Student: The target is the bacterial lineage-specific thermal regulator protein.

Target sequence: MDIKRNEDIPLSDNNPQSNSRVLRGTLNMLIMRVVRDSPTHGYGIMKQIEAESGDVLKLEEGSLYPALHRLEKEGLLTSEWRQSESNRRAKFYHLTQTGSTALIAEIANWDVVSAAVNRVVQA

Starting binder: MTELEEPKEIAHIMLVQLREVFAGRDPALYERLKKAAEDALASGDLERIMLAEFKIEFQLDKWWDQQ

Computed backbone of the complex, before any changes:
């Protein structure tokens, strides 16, 4: 008789398979794509990626915010502090011209790579 | 300017904003994030400082979005 009451085996709160669904090489492209449509703060970028992917892609601040920092350092994004009428502040990111050019190239490359991967997998 | 100065300055800015937004509204969250950031600053570890700052920024951004 199997004992199924042992709930002590931990289930990861941070499922690596869920988090790995955002391929390391795609996060920058997804961020730039969201920011292209309108300036957005980090939490808003995260929520839009999750919503547009049907909640398949799950992000954490621990991966998102370092990517935002790197994109800004590389000149693909800029940022500004916005202050609301209630004196709230948030850092909003903008896509630069260099970032727009890079995004176009990233999307084109992704189209090629994803089609190639699908041909191999579905062969 | 050393590699630690920018993240340290950002962390101090985030601590000011954390207090302004959360000290009265969610004191437990405020004290927890404040302590983590102050411990990170004291360590001098760039990665710890940046991670602590990003956790504060996440909560501030979430607050902004929900107002």
């Amino acid at each position: 008789m199997d004992i199924k009451r042992n709930e002590d085996i931990p289930l990861s709160d941070n499922n690596p398979q869920s988090n790995s669904r955002v391929l390391r090489g795609t996060l920058n492209m997804l961020i730039m794509r969201v920011v292209r449509d309108s300036p957005t703060h980090g939490y808003g970028i995260m929520k839009q990626i999750e919503a547009e992917s049907g909640d398949v892609l799950k992000l954490e601040e621990g991966s998102l915010y370092p990517a935002l920092h790197r994109l800004e350092k590389e000149g693909l994004l800029t940022s500004e502090w916005r202050q609301s009428e209630s004196n709230r502040r948030a850092k909003f990111y903008h896509l630069t011209q260099t970032g727009s050019t890079a995004l176009i190239a990233e999307i084109a490359n992704w189209d090629v790579v994803s089609a190639a991967v699908n041909r191999v997998v579905q062969a | 300017m050393t590699e630690l100065e920018e993240p340290k300055e950002i962390a101090h800015i985030m601590l000011v904003q954390l207090r302004e937004v959360f000290a009265g509204r969610d004191p437990a969250l405020y004290e927890r994030l404040k302590k983590a950031a102050e411990d990170a600053l004291a360590s001098g570890d760039l990665e710890r400082i940046m991670l602590a700052e990003f956790k504060i920024e996440f909560q501030l951004d979430k607050w902004w979005d929900q107002q």

Tutor: Every structure and outcome here comes from computer prediction rather than measurement.

Student: In the first trial, is the binder with Glu6Tyr and Trp64Phe an improvement over the start?

Tutor: No, it's predicted to be on par. Binder Glu6 has no steady contact, whereas Tyr6 rests against target Trp81 and hydrogen-bonds to it. Phe64 lies against target Arg88, which Trp64 only grazes. The extra contacts bring no clear benefit, so the starting design stays.

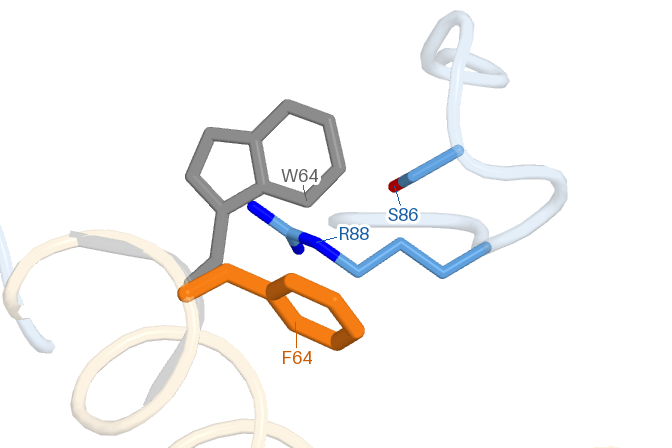
Trp64Phe near target Ser86 and Arg88, with the old binder laid onto the new pose, the old side chain gray, the new one orange and target residues blue. In every panel, a dashed line is a polar contact in that particular model; only those that persist from model to model count as bonds in the text.

Student: What is the expected binding outcome of Glu57Tyr with Asp61Val?

Tutor: Probably unchanged binding. Binder Glu57 just brushes target Lys91, while the larger tyrosine covers Trp81, Ala90 and Lys91. Val61 keeps the aspartate's contacts with target His41 and Tyr43. Target His69 gains a hydrogen bond from binder Glu47 but loses Met50, so gains and losses may cancel. Neither change is kept.

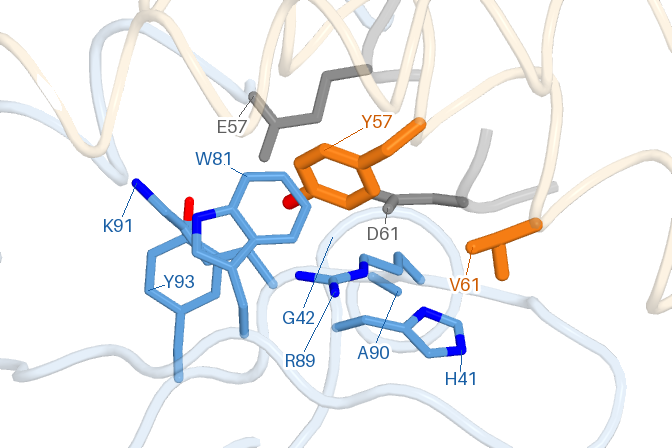
Glu57Tyr and Asp61Val with target His41, Trp81, Ala90 and Lys91.

Student: Should I expect Asp65Arg and Gln67Tyr to boost binding?

Tutor: No, expect a decline. Binder Arg65 stays against target Tyr43 and adds a hydrogen bond to His41, while position 67 has no steady contact either way. Reversing the charge at 65 may be unfavorable, but the contacts don't explain the loss.

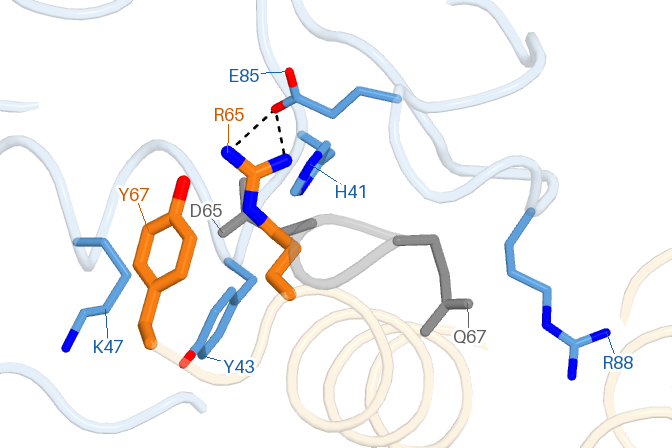
Asp65Arg and Gln67Tyr with target His41, Tyr43 and Lys47.

Student: Is Phe54Ile with Asp65Asn an improvement over the best design so far?

Tutor: No, it's a predicted step backward. In the binder's third helix, Phe54 leans on target Tyr65, and Ile54 also reaches Pro66 and His69. Asn65 keeps target Tyr43 and adds His41. However, the binder shifts and its Met50 leaves target His69. Touching more residues need not mean fitting better.

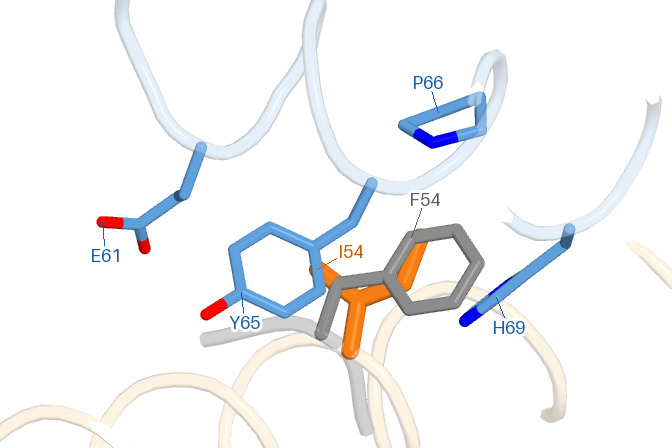
Phe54Ile with target Tyr65, Pro66 and His69.

Student: What is the expected outcome of Phe54Gly and Phe58Met?

Tutor: Probably greatly diminished binding. Binder Phe54 normally meets target Tyr65, and Phe58 sits against target Tyr43, Met46 and Glu61. Without both rings, the binder cannot be placed reliably. Lost nonpolar surface is a plausible cause, and glycine may also loosen the helix.

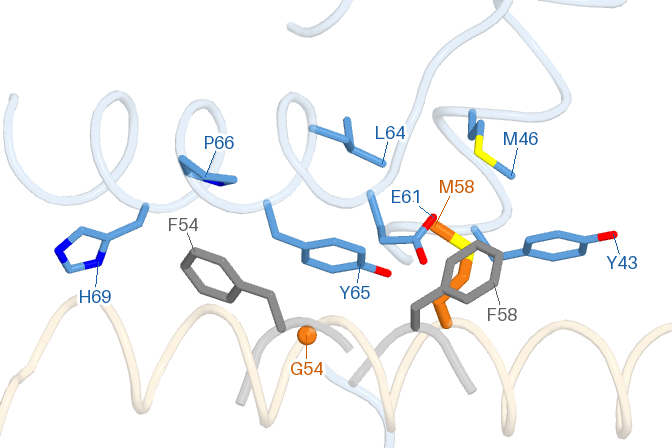
Phe54Gly and Phe58Met with target Tyr43, Met46, Glu61 and Tyr65.

Student: Should I expect a boost from Lys62Leu and Asp65Glu?

Tutor: No, expect no change. Both positions still touch target Tyr43, and the longer Glu65 hydrogen-bonds to target His41. The binder moves, gaining contacts that include a salt bridge from its Glu20 to target Arg89, while Phe58 loses target Met46. The trade appears even, and the start remains the best design so far.

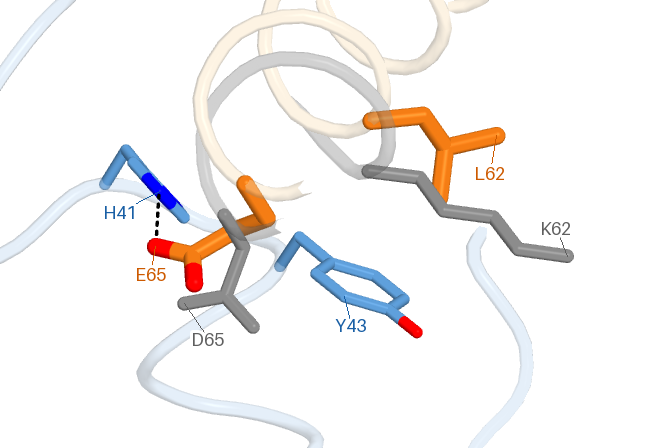
Lys62Leu and Asp65Glu with target His41 and Tyr43.

Student: Is the variant with Glu6Ile and Phe54Leu an improvement?

Tutor: No, the prediction is a step backward, with no dependable bound arrangement. Binder Glu6 has no steady contact to lose, so suspicion falls on position 54, where leucine may replace a flat ring poorly against target Tyr65. The two changes aren't separated, though.

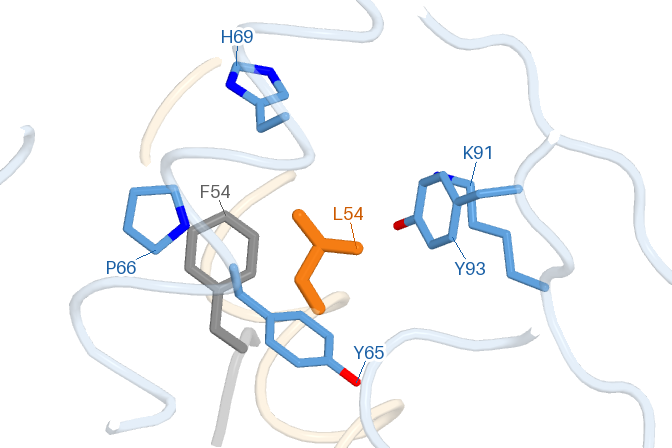
Phe54Leu with target Tyr65, Pro66 and His69.

Student: What is the expected result of Phe58Glu with Gln67Tyr?

Tutor: Probably much weaker binding, and the binder's placement becomes uncertain. Its Gln67 has no steady partner, but Phe58 lies against target Tyr43, Met46 and Glu61. Glutamate there would remove the ring and put a negative charge near another, a likely mismatch.

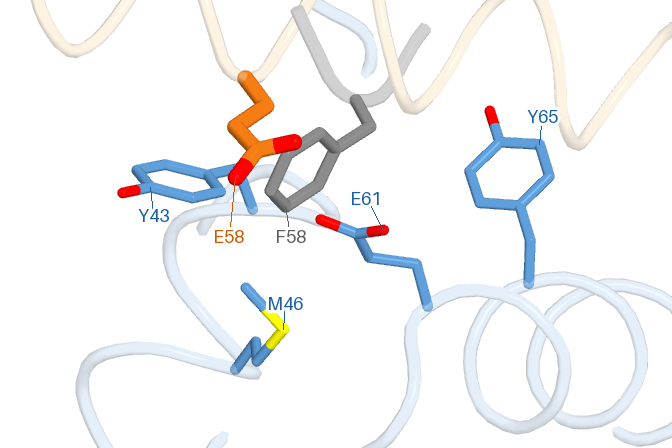
Phe58Glu with target Tyr43, Met46 and Glu61.

Student: Should I expect Phe58Ala and Trp64His to boost binding?

Tutor: No, expect a decline. Binder Ala58 loses target Met46 and scarcely reaches Tyr43 and Glu61. His64 gains packing and a hydrogen bond with target Arg88, but that apparently cannot make up for shrinking a ring to a methyl group.

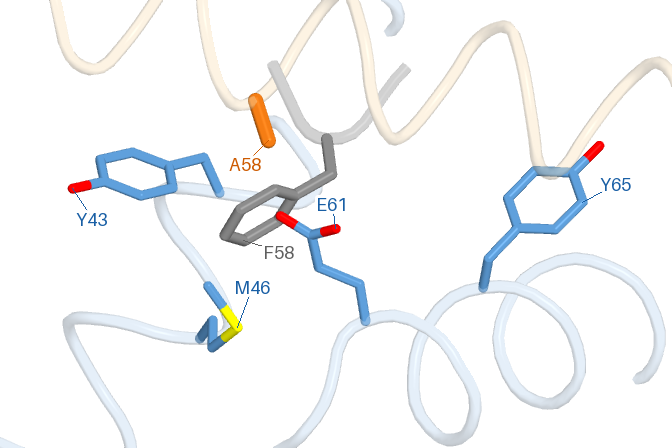
Phe58Ala with target Tyr43, Met46 and Glu61.

Student: Do Lys62Asn and Gln67Lys improve on the best design so far?

Tutor: No, they're predicted to set it back. Binder Asn62 keeps the lysine's contact with target Tyr43 and adds a hydrogen bond to it, Phe54 gains target Leu64, and position 67 remains without a steady partner. These contacts leave the decline unexplained.

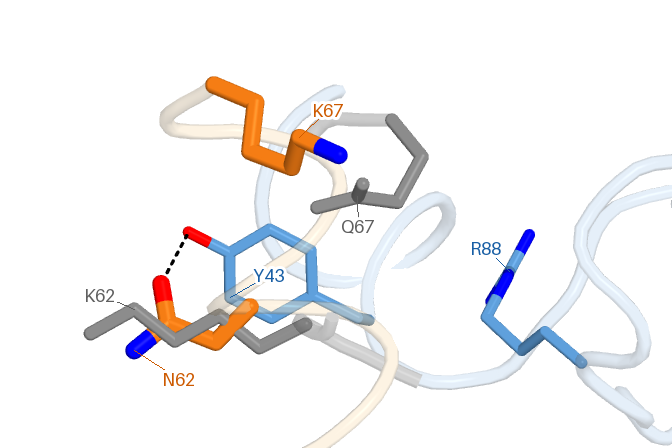
Lys62Asn and Gln67Lys with target Tyr43 and Arg88.

Student: What is the expected binding outcome of Phe54Trp and Gln66Arg?

Tutor: Probably improved binding. The binder repositions, and Trp54 spans target Tyr65, Pro66 and His69, where phenylalanine meets only Tyr65. Arg66 gives up the glutamine's faint touch on target Tyr43. The broader aromatic surface seems the likelier contributor, although neither change is tested alone. Both are carried forward.

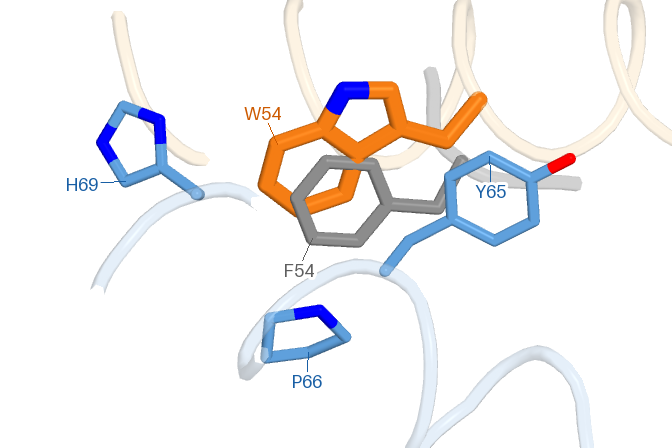
Phe54Trp with target Tyr65, Pro66 and His69.

Student: On that design, should I expect a boost from Glu53Ile and Asp65Thr?

Tutor: No, expect a steep decline. Binder Ile53 sits more fully against target Trp81 than glutamate does. But Asp65 now forms a salt bridge with target Lys47, and neutral Thr65 retains only Tyr43. The binder also shifts, pulling its Met14 off target Trp81. Both the lost charge pair and the rearrangement could matter.

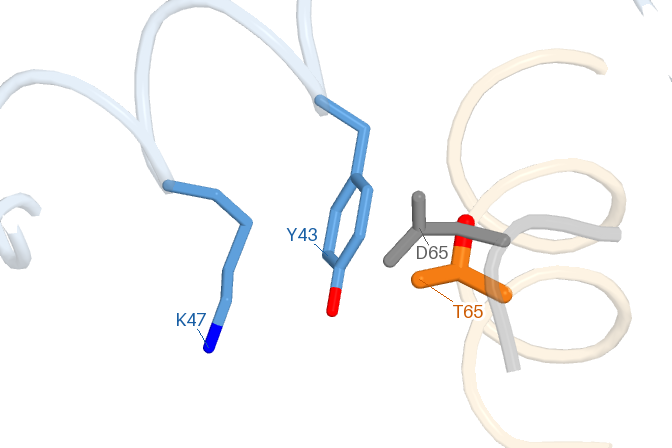
Asp65Thr with target Tyr43 and Lys47.

Student: Is Trp54Asp with Phe58Met an improvement?

Tutor: No, it's predicted to be a large step backward, with no trustworthy pose. Between them, the binder's two rings cover target Tyr43, Met46, Glu61, Tyr65, Pro66 and His69. A small charged aspartate and a flexible methionine probably cannot replace that broad packing surface.

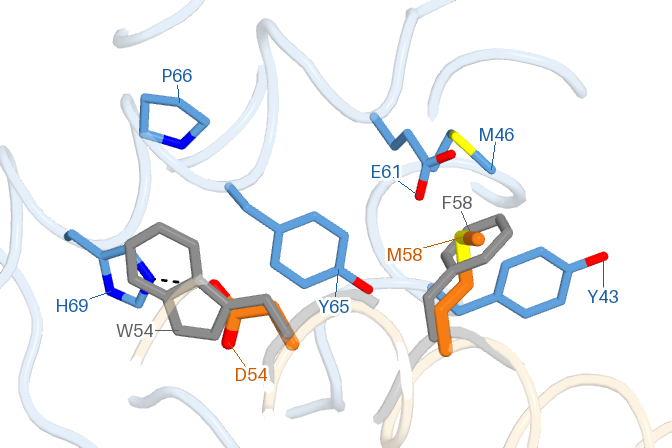
Trp54Asp and Phe58Met with target Tyr43, Met46, Tyr65 and His69.

Student: What outcome is expected for Ile13Thr and Glu57Ala?

Tutor: Probably improved binding. In the binder's first helix, Thr13 settles against target Arg89, which isoleucine only skims. Ala57 keeps the contact with target Trp81. As the pose adjusts, binder Met14, Glu47 and Leu51 gain target Arg89, His69 and Tyr65, respectively, though a few contacts go, including Trp54's with target Pro66. Smaller side chains may let the helices seat better. Both changes are kept.

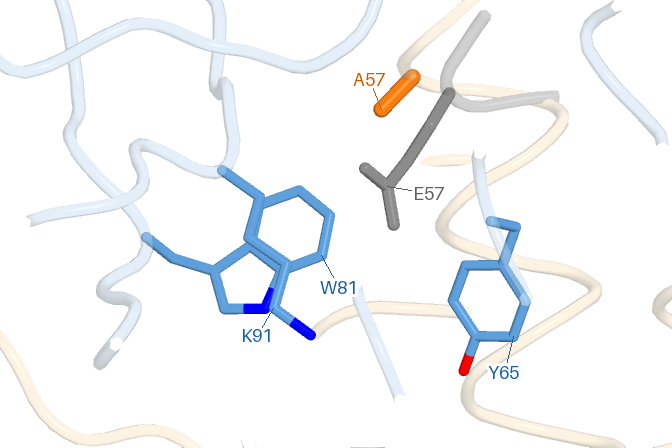
Glu57Ala with target Tyr65, Trp81 and Lys91.

Student: Should I expect Gln59Ser and Lys62Leu to boost binding?

Tutor: No, expect a decline. Binder Gln59 hydrogen-bonds to target Glu61, and the shorter serine loses that link. Leu62 still touches target Tyr43. Since Lys62Leu also appears in an earlier neutral pair, the lost hydrogen bond is the likelier cause, though the background differs.

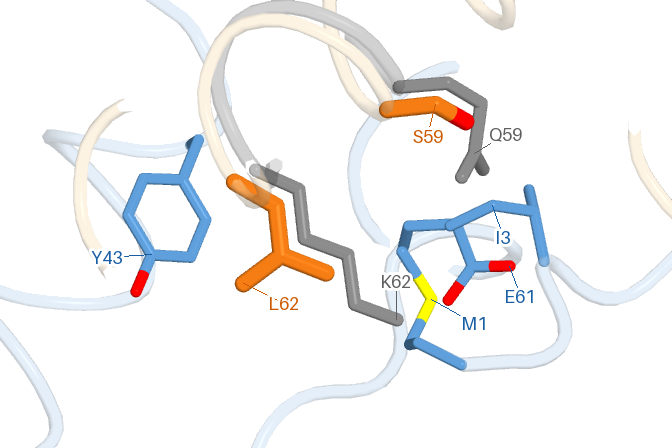
Gln59Ser and Lys62Leu with target Tyr43 and Glu61.

Student: Is Glu53Asn with Trp64Ala an improvement over the best design so far?

Tutor: Yes, a predicted improvement, and both changes are carried forward. Binder Asn53 rests on target Trp81 as glutamate does, while Ala64 loses most of the tryptophan's contact with target Arg88. Removing a charge beside the Trp81 ring might help, but the contacts offer no clear explanation.

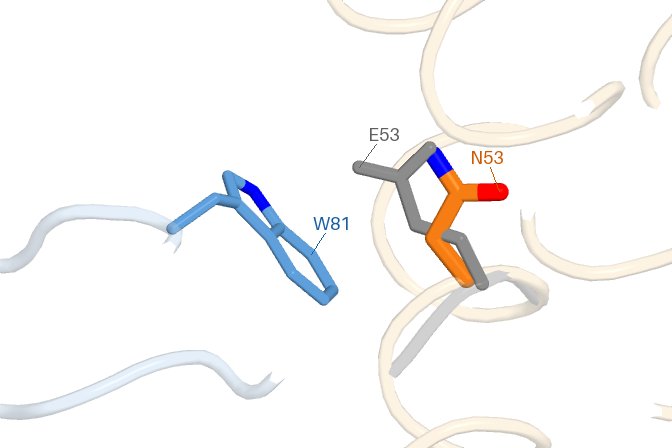
Glu53Asn with target Trp81.

Student: What is the expected outcome of Trp54Leu and Lys55Ser?

Tutor: Probably sharply diminished binding. By now, binder Trp54 nestles among target Glu61, Leu64, Tyr65 and Leu68 and hydrogen-bonds to Tyr93. Leucine keeps only Tyr65 of these, adding a backbone hydrogen bond to it and a contact with target Lys91. Ser55 meets target Tyr65, whereas lysine grazes Glu61. These additions apparently cannot replace tryptophan's large ring and its hydrogen bond.

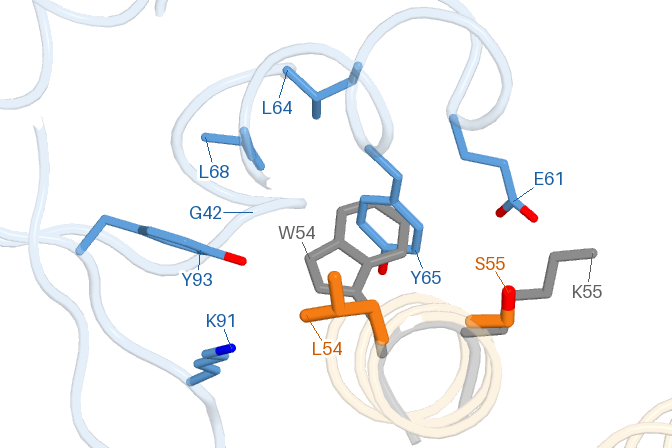
Trp54Leu and Lys55Ser with target Glu61, Leu64, Tyr65, Leu68 and Tyr93.

Student: Should I expect a boost from Ile10Ser and Asp61Glu?

Tutor: No, expect a decline. Binder Ser10 trades isoleucine's packing against target Trp81 for a hydrogen bond to Arg89. The binder's new Glu61 keeps target His41, adds Tyr43 and hydrogen-bonds to Ser84 and Ser86, but loses the salt bridge with Arg88. The shorter acid may place its charge better.

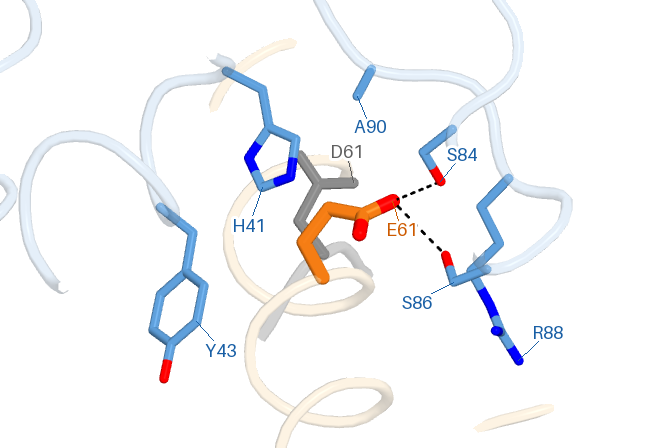
Asp61Glu with target His41, Tyr43, Ser84, Ser86 and Arg88.

Student: Is Pro7Glu with Ile10Ser an improvement?

Tutor: No, it's predicted to be on par, so neither is kept. Binder Pro7 has no steady contact, while Glu7 packs and hydrogen-bonds with target Trp81 and forms a salt bridge with Lys91. Ser10 here retains target Trp81 and hydrogen-bonds to Arg89. This hints that Asp61Glu is the costly change in the previous trial, unless Glu7 is compensating for the serine.

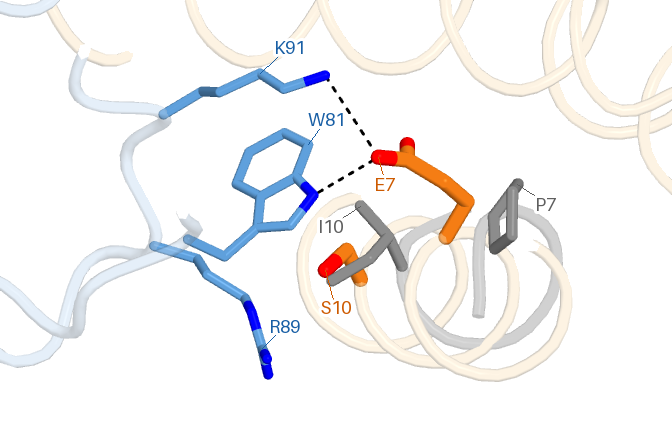
Pro7Glu and Ile10Ser with target Trp81, Arg89 and Lys91.

Student: Which design is best overall?

Tutor: The one carrying Ile13Thr, Glu53Asn, Phe54Trp, Glu57Ala, Trp64Ala and Gln66Arg. It is predicted to bind far better than the start, with a confidently modelled interface.

Its sequence: MTELEEPKEIAHTMLVQLREVFAGRDPALYERLKKAAEDALASGDLERIMLANWKIAFQLDKWADRQ

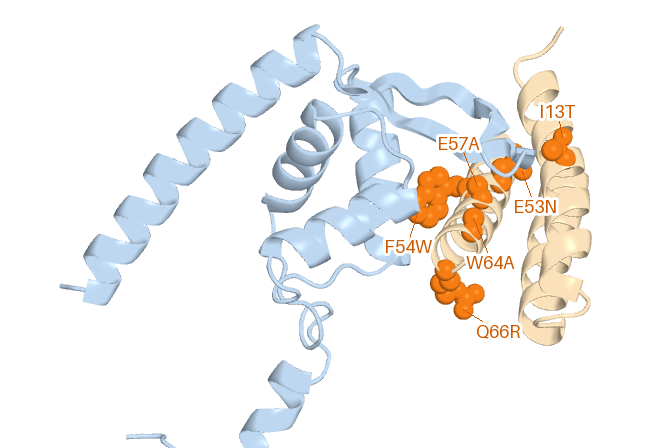
The whole final complex, with the target pale blue, the binder pale orange and side chains that differ from the start as orange spheres.

Student: What does this target want from a binder?

Tutor: The predictions favor two aromatic residues on the binder's third helix. Trp54 lies against target Glu61, Leu64, Tyr65 and Leu68 and hydrogen-bonds to Tyr93, while Phe58 covers target Gly42, Tyr43, Met46 and Glu61. Every variant that puts a nonaromatic residue at either position fares worse, though each has a second change.

Around them, the favored design pairs acids with the target's positive charges: binder Glu47 with Lys73, Asp61 with Arg88, and Asp65 with Lys47. From the first helix, Ile10, Thr13, Met14 and Gln17 cover the target's Trp81, Arg88 and Arg89 patch. Modest, uncharged side chains are favored at binder positions 13, 53, 57 and 64, with the credit shared within each pair of changes.

The predictions argue against shrinking or charging the two aromatic positions, and against giving up the salt bridges at binder positions 61 and 65. They also caution against adding contacts for their own sake, since several variants gain hydrogen bonds and fare no better.